Designing a nanobody against an N-acetyltransferase domain-containing protein

The target is an N-acetyltransferase domain-containing protein: MKIAESERVFIRRFLQQDAQGLLNYLSAPYPACFFDEKLADLEAAVQEARKRSIDATQFALCLQQTGDLIGHLFACDDEEPDARTRNVGWYLNPAYQGHGYAQEAATCLFNYLFREKNVRRIYAYVADDNAGSQRLCQRLGMRLEGCFKEHVSFTDHNGIAIYENTQVYAILQKEWRIS

The starting nanobody, numbered sequentially rather than by an antibody scheme: EVQLVESGGGLVQAGDSLRLSCTASGRLSSSALMAWFRQAPGKEREFVSVINFFEGPTDYADSVRGRFSISADSAKNTVYLQMNSLKPEDTAVYYCAVVKPGGGYGNSLINYVLHWGQGTQVTVSS

Modelled complex:
Amino acid sequence: MKIAESERVFIRRFLQQDAQGLLNYLSAPYPACFFDEKLADLEAAVQEARKRSIDATQFALCLQQTGDLIGHLFACDDEEPDARTRNVGWYLNPAYQGHGYAQEAATCLFNYLFREKNVRRIYAYVADDNAGSQRLCQRLGMRLEGCFKEHVSFTDHNGIAIYENTQVYAILQKEWRIS
Amino acid sequence: EVQLVESGGGLVQAGDSLRLSCTASGRLSSSALMAWFRQAPGKEREFVSVINFFEGPTDYADSVRGRFSISADSAKNTVYLQMNSLKPEDTAVYYCAVVKPGGGYGNSLINYVLHWGQGTQVTVSS
Repeated sequence: MKIAESERVFIRRFLQQDAQGLLNYLSAPYPACFFDEKLADLEAAVQEARKRSIDATQFALCLQQTGDLIGHLFACDDEEPDARTRNVGWYLNPAYQGHGYAQEAATCLFNYLFREKNVRRIYAYVADDNAGSQRLCQRLGMRLEGCFKEHVSFTDHNGIAIYENTQVYAILQKEWRIS
Repeated sequence: EVQLVESGGGLVQAGDSLRLSCTASGRLSSSALMAWFRQAPGKEREFVSVINFFEGPTDYADSVRGRFSISADSAKNTVYLQMNSLKPEDTAVYYCAVVKPGGGYGNSLINYVLHWGQGTQVTVSS
């Protein structure tokens, strides 16, 4: 039940059976902005899969060839005054980095949002230390619109707060190209 | 602001069916979850069922799975709870709720409720 797809990946709704797949890449997440998504064990992963299975803002990212879960994306509107705006993000299993999968996934998500869901504006928060996502936003044609100093905090493995700056990238429907 | 109006409660006998309705006034987020909770006399409010209002995925408490069915009609901005094979232990005030997604599942969804209805009484006599 594919929501959107490309040559090598597709996105779908999460299923309760995704528990082991989630655990595989969220047992030791990186970088720091993902530390709060850590899943300690299979029981936590079962709970998370159940939670995501009813949450249509979350998208399971899968390989076309195997169906394997290799990451996720999200598209949220719950804090937006405008119904046609989405905050998006993505996380790719580190084992699958370096192959262009995140770009394929974000491209097919943006196609879905802009063309099928008639979204008008997409924006992403990207941490200062996440050079990979910064470059991906640039390759997607997104504009850097701001930087919020010490915008968020995360807890490291010692329980110490880490304060991070947040960049904001955005793109409009009328700016989105088909290639 | 979203307001929720429940209807359809009443007194029925064990084994009967009953259908609750909850109509939302105002605009729901495209990601909105809608849920039913219930509170029996002397007990804490507990999760019954949840639906992703626009997309359709559902979840149920184990005590009602297979007997209750949640559904949505987005054109009427309404969620339904079809309750079949009712038992005396289903006696409770049933509350409709709008729930923020991403926070939890089952009973933990109560911590993410954005709006409550006023509730409707369901009484199942033996």

All structures and outcomes here are computed rather than measured, so real binding may differ.

1. Q: Ser29, in the binder's CDR1, hydrogen-bonds to the target's Asp77. What does Ser29→Arg do? A: It is predicted to improve binding, and this variant becomes the incumbent, the design on which further substitutions are made. Arg29 hydrogen-bonds to the backbone of target Asp77 and Glu80 and lies against Asp78, although binder Tyr105 loses its hydrogen bond to target Gln47. A long, positive side chain probably suits this acidic loop.

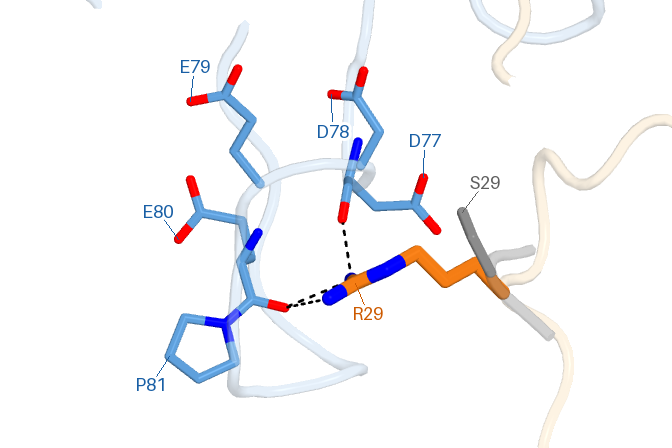
Ser29→Arg beside target Asp77, Asp78 and Glu80, with the old side chain gray, the new one orange and target residues blue. In every panel, a dashed line is a polar contact in that particular model; the discussion ignores those that don't recur across predictions.

2. Q: The binder's Arg29 now touches target Asp77, Asp78 and Glu80. How does Arg29→Gly compare? A: The prediction is impaired binding, so arginine stays. Gly29 has no lasting contact with the target, and binder Pro101 comes away from target Asp55. With no side chain, this position apparently cannot reach the loop.

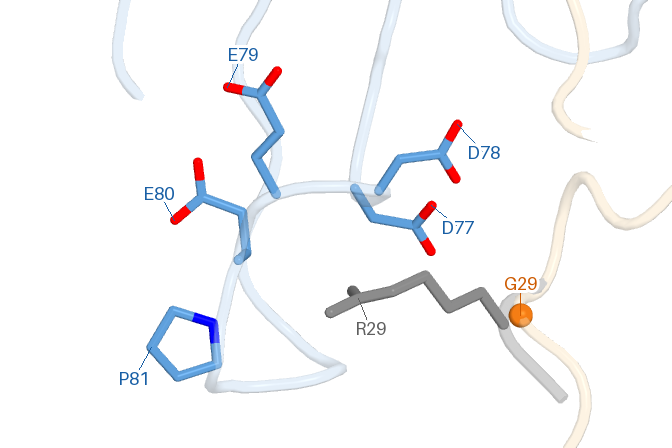
Arg29→Gly beside the target stretch from Asp77 to Pro81.

3. Q: Leu33, in the binder's CDR1, rests against Ile54 on a target helix. What follows from Leu33→Phe? A: This substitution is predicted to impair binding severely and is discarded. Phe33 touches target Ile54 and Asp55, but binder Ser30 loses a hydrogen bond to target Arg86, binder Lys100 its salt bridge to target Asp78, and binder Pro101 its packing against target Asp55. The ring may be too bulky here, displacing its neighbors.

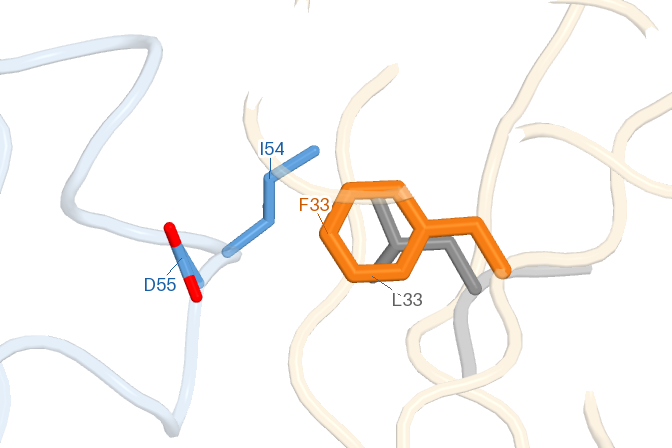
Leu33→Phe with target Ile54 and Asp55.

4. Q: Pro101, in the binder's CDR3, sits against target Asp55. How does Pro101→Leu fare? A: Binding is expected to be impaired, and the incumbent stands. Leu101 still meets Asp55, and binder Asp59 gains a hydrogen bond to target Gln16. However, binder Arg29, Leu33 and Lys100 lose their links to target Glu80, Ile54 and Asp78, respectively. Proline's rigidity may help position the loop, and leucine offers the nearby acidic residues no charge in compensation.

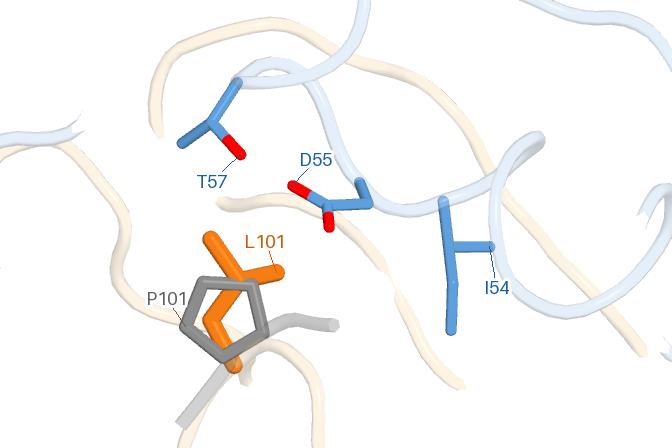
Pro101→Leu with target Ile54, Asp55 and Thr57.

5. Q: What if the same binder proline, next to target Asp55, undergoes Pro101→Arg? A: Predicted binding is about the same, so proline is retained. Arg101 packs against target Asp55 and Thr57 and forms salt bridges with Asp55 and Asp78. Meanwhile, binder Lys100 loses its bridge to Asp78, and binder Gly102 its backbone hydrogen bond to Asp55. The arginine seems mainly to take partners from its neighbors.

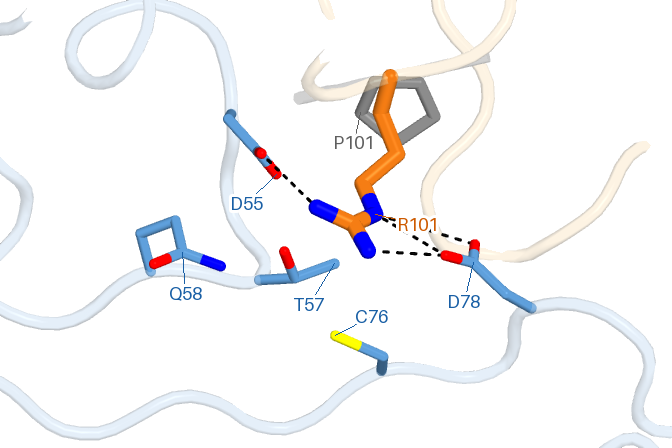
Pro101→Arg with target Asp55, Thr57 and Asp78.

6. Q: The incumbent's Leu33 contacts target Ile54. What is the effect of Leu33→Val? A: The model gives essentially unchanged binding, and leucine stays. Val33 still reaches Ile54. Binder Tyr105 regains its hydrogen bond to target Gln47 but leaves target Arg50, while binder Pro101 slips off target Asp55. This spot appears to accept a smaller aliphatic side chain much more readily than a larger aromatic one.

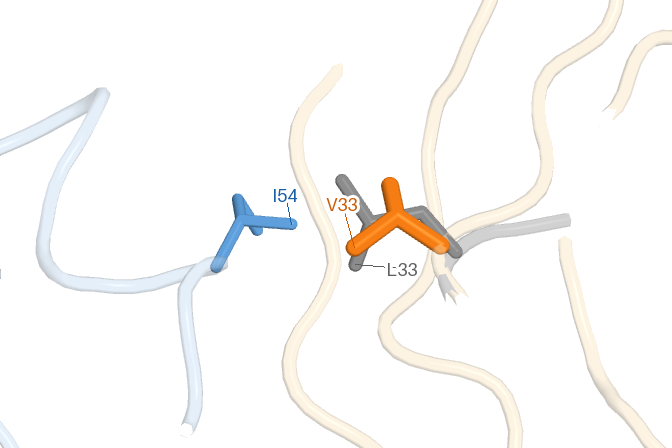
Leu33→Val with target Ile54.

7. Q: Gly102, in the binder's CDR3, hydrogen-bonds through its backbone to target Lys51 and Asp55. What happens with Gly102→Lys? A: The variant is predicted to impair binding and is set aside. Lys102 lies against target Cys76, but the backbone bonds are gone, as is the packing of binder Pro101 against target Asp55. Glycine's small size and flexibility probably let the backbone approach the target closely.

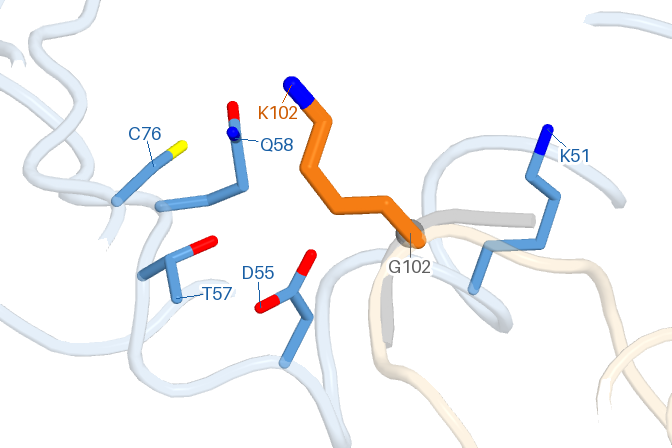
Gly102→Lys with target Lys51, Asp55 and Cys76.

8. Q: Pro57, in the binder's CDR2, leans on target Ile54. What does Pro57→Met bring? A: Binding is predicted to improve, giving a new incumbent with Arg29 and Met57. Methionine keeps the Ile54 contact and extends to target Arg13 and Ala56. Its flexible, nonpolar chain likely covers enough extra surface to outweigh the loosening of binder Pro101 and Gly102 from target Asp55.

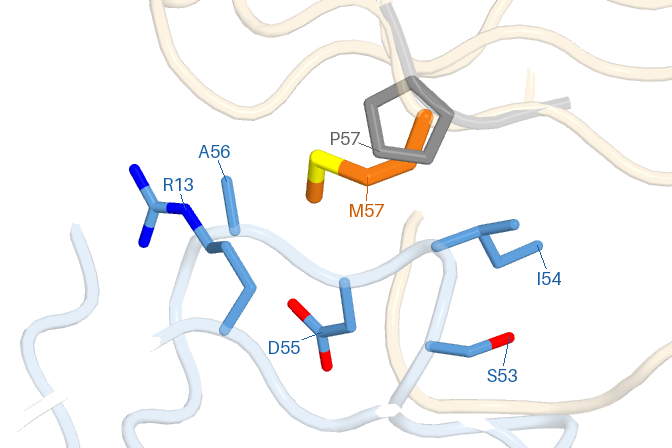
Pro57→Met with target Arg13, Ile54 and Ala56.

9. Q: In this incumbent, Pro101 only grazes target Asp55. How does Pro101→Lys turn out? A: It is predicted to impair binding, so proline remains. Lys101 meets target Asp55 and Thr57 and forms a salt bridge with Asp78, and binder Tyr105 hydrogen-bonds to target Gln47. Yet binder Arg29 no longer rests on Asp78. As with leucine and arginine, replacing this proline disturbs contacts with the acidic loop, which may cancel or outweigh any gains.

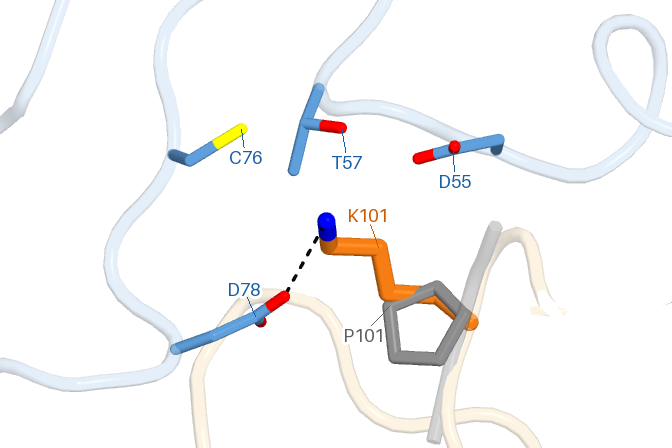
Pro101→Lys with target Asp55, Thr57 and Asp78.

10. Q: Ser30, in the binder's CDR1, hydrogen-bonds to target Asp77 and to Arg86 on a target strand. What comes of Ser30→Leu? A: Impaired binding is predicted, and the substitution is dropped. Leu30 only brushes those residues, and binder Met57 loses touch with target Arg13. Leucine seems to give up polar contacts without packing well enough to replace them.

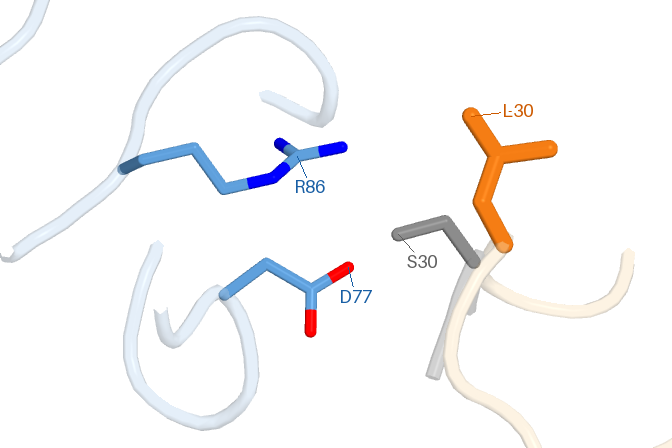
Ser30→Leu with target Asp77 and Arg86.

11. Q: Starting again from the binder serine bonded to target Asp77 and Arg86, what does Ser30→Asn do? A: It leaves predicted binding about level, and the incumbent is kept. Asn30 makes only glancing contact with target Asp77, Ala83 and Arg86. The contacts do not explain why this is tolerated when leucine is not, though a polar amide may sit more comfortably among charged residues.

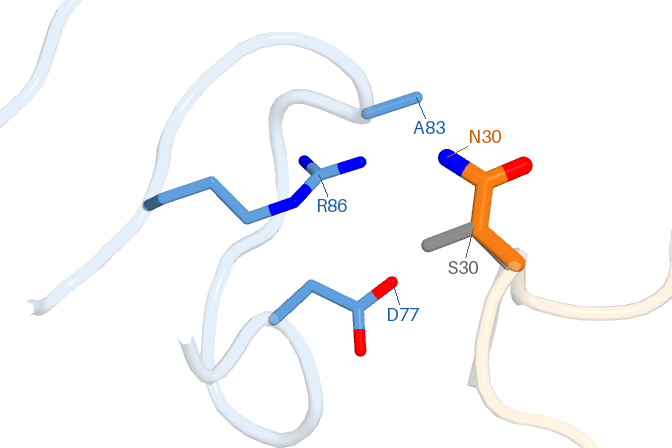
Ser30→Asn with target Asp77, Ala83 and Arg86.

12. Q: Binder Arg29 still bonds to the backbone of target Asp77 and Glu80 and rests on Asp78. With Met57 in the binder, what does Arg29→Gly do? A: It is predicted to impair binding greatly, so Arg29 is retained. Gly29 makes no stable contact, and binder Ser31 loses its hydrogen bond to target Asp77, while binder Asp59 gains packing against target Arg50. Arginine may therefore also steady the rest of CDR1.

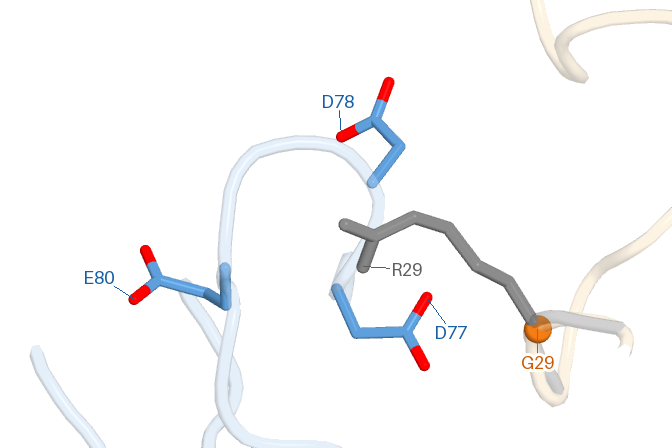
Arg29→Gly with target Asp77, Asp78 and Glu80.

13. Q: The incumbent's Ser30 retains its hydrogen bonds to target Asp77 and Arg86. How does Ser30→Trp fare? A: This variant is predicted to improve binding and takes over as the incumbent. Trp30 packs against target Ala56, Thr57, Asp77 and Arg86, and the backbones of binder Trp30 and Ser31 hydrogen-bond to Asp77. The broad indole ring plausibly spans a surface that leucine and asparagine cannot cover.

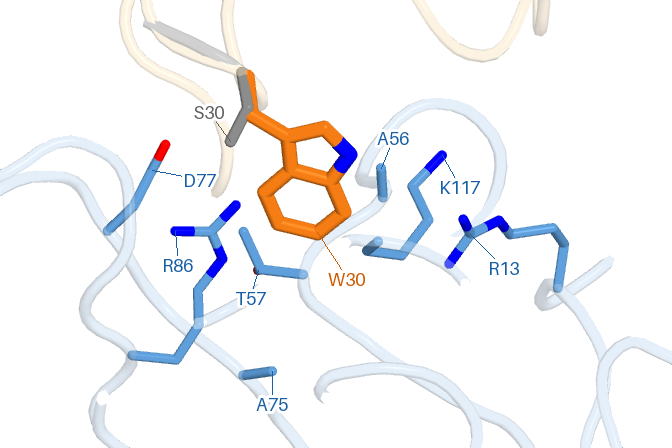
Ser30→Trp with target Ala56, Thr57, Asp77 and Arg86.

14. Q: Ala32, in the binder's CDR1, has no persistent contact with the target. What is the result of Ala32→Ser? A: Computed binding hardly moves, and alanine stays. Ser32 does not engage the target either, so the added hydroxyl presumably has no partner across the interface.

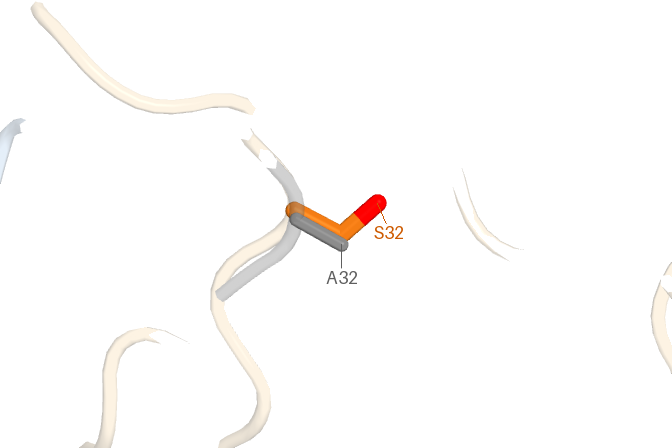
Ala32→Ser, with no target residue near enough to be drawn.

15. Q: Asn52, in the binder's CDR2, hydrogen-bonds to the backbone of target Ile54. What happens with Asn52→Tyr? A: The substitution is predicted to impair binding sharply and is not kept. Tyr52 lies against target Asp55 and Ala56, and binder Met57 also reaches Asp55, but the hydrogen bond disappears. Binder Leu33 and Val50 both lose target Ile54, and binder Arg29 comes off target Asp78. The large ring probably pries apart the close fit around Ile54.

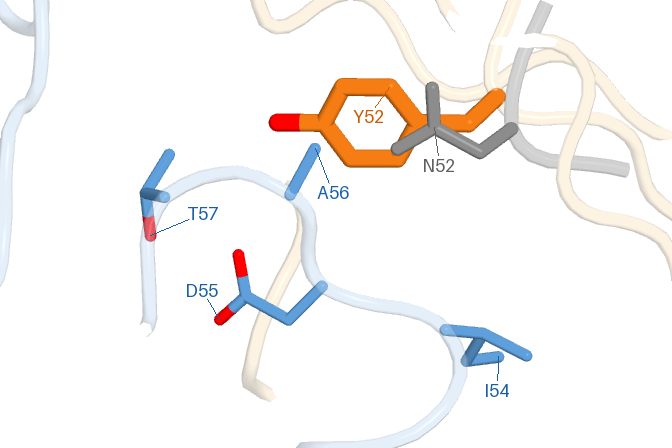
Asn52→Tyr with target Ile54, Asp55, Ala56 and Thr57.

16. Q: Binder Arg29, now next to Trp30, contacts target Asp77, Asp78 and Glu80. How does Arg29→Gly fare in this setting? A: Binding is again predicted to be impaired, and the incumbent holds. Gly29 has no firm contact, and binder Trp30 and Ser31 lose their backbone hydrogen bonds to target Asp77, though binder Asp59 settles against target Arg50. Tryptophan apparently does not make the arginine redundant.

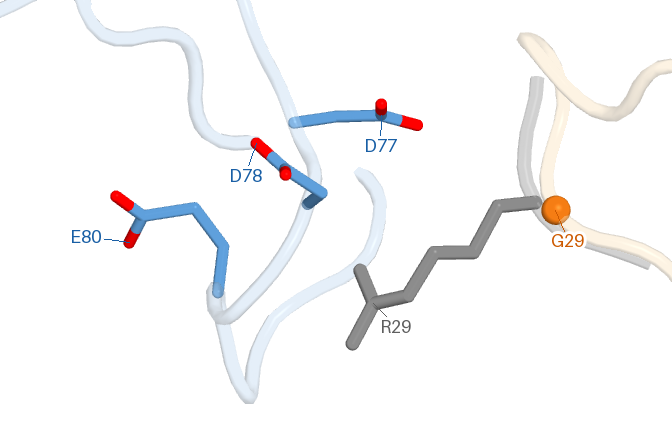
Arg29→Gly near target Asp77, Asp78 and Glu80.

17. Q: Thr58, in the binder's CDR2, lightly touches target Ile54. What does Thr58→Ser change? A: No appreciable difference in binding is predicted, so threonine remains. Ser58 skims Ile54 in the same way, and binder Tyr105 picks up its hydrogen bond to target Gln47. Threonine's methyl group seems to contribute little.

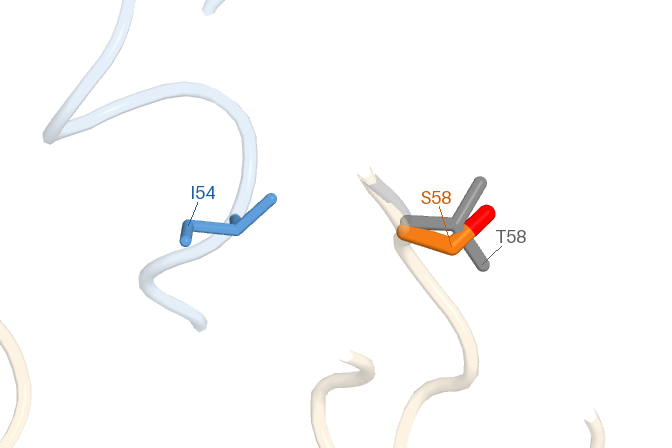
Thr58→Ser with target Ile54.

The best design overall carries Ser29→Arg, Ser30→Trp and Pro57→Met. Together they are predicted to improve binding greatly over the starting nanobody, and the interface is modelled with confidence.

Its sequence is: EVQLVESGGGLVQAGDSLRLSCTASGRLRWSALMAWFRQAPGKEREFVSVINFFEGMTDYADSVRGRFSISADSAKNTVYLQMNSLKPEDTAVYYCAVVKPGGGYGNSLINYVLHWGQGTQVTVSS

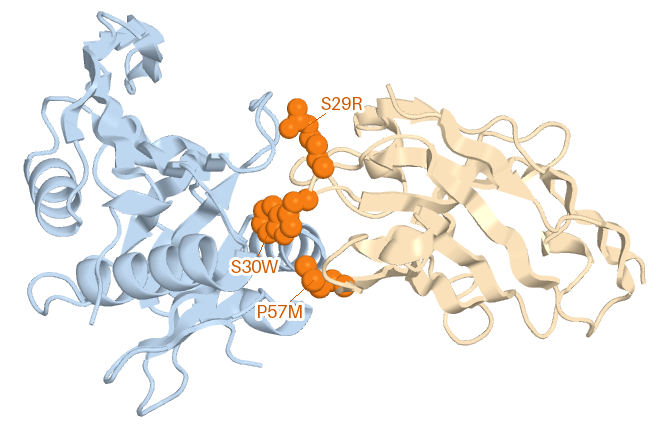
The final complex, with the target pale blue, the binder pale orange and the side chains that differ from the start as orange spheres.

Against the target's acidic loop from Asp77 to Glu80, the predictions favor a long, positive hydrogen-bond donor at binder position 29 and a broad aromatic ring at position 30, which also reaches target Ala56, Thr57 and Arg86. Binder Ser31 adds hydrogen bonding to target Asp77, and binder Lys100 pairs with target Asp78.

Around target Ile54, they favor a snug, mostly nonpolar fit from the binder: leucine or valine at 33, a compact asparagine at 52 to bond with the target backbone, and a flexible methionine at 57, with Val50 alongside. Binder Glu55 forms salt bridges with target Arg13 and Lys117, binder Asp59 forms one with target Arg50, and binder Tyr105 lies along the target helix at Gln47, Arg50 and Lys51. Binder positions 31, 50, 55, 59, 100 and 105 are never varied, so their roles rest on modelled contacts alone.

The predictions argue against bulky rings at binder positions 33 and 52, glycine at 29, leucine at 30 and lysine in place of Gly102. They also give no reason to replace the binder's Pro101, where arginine is neutral and leucine and lysine are unfavorable. New contacts alone are a poor guide here: the favored substitutions extend the interface while preserving both the hold on the acidic loop and the fit around target Ile54.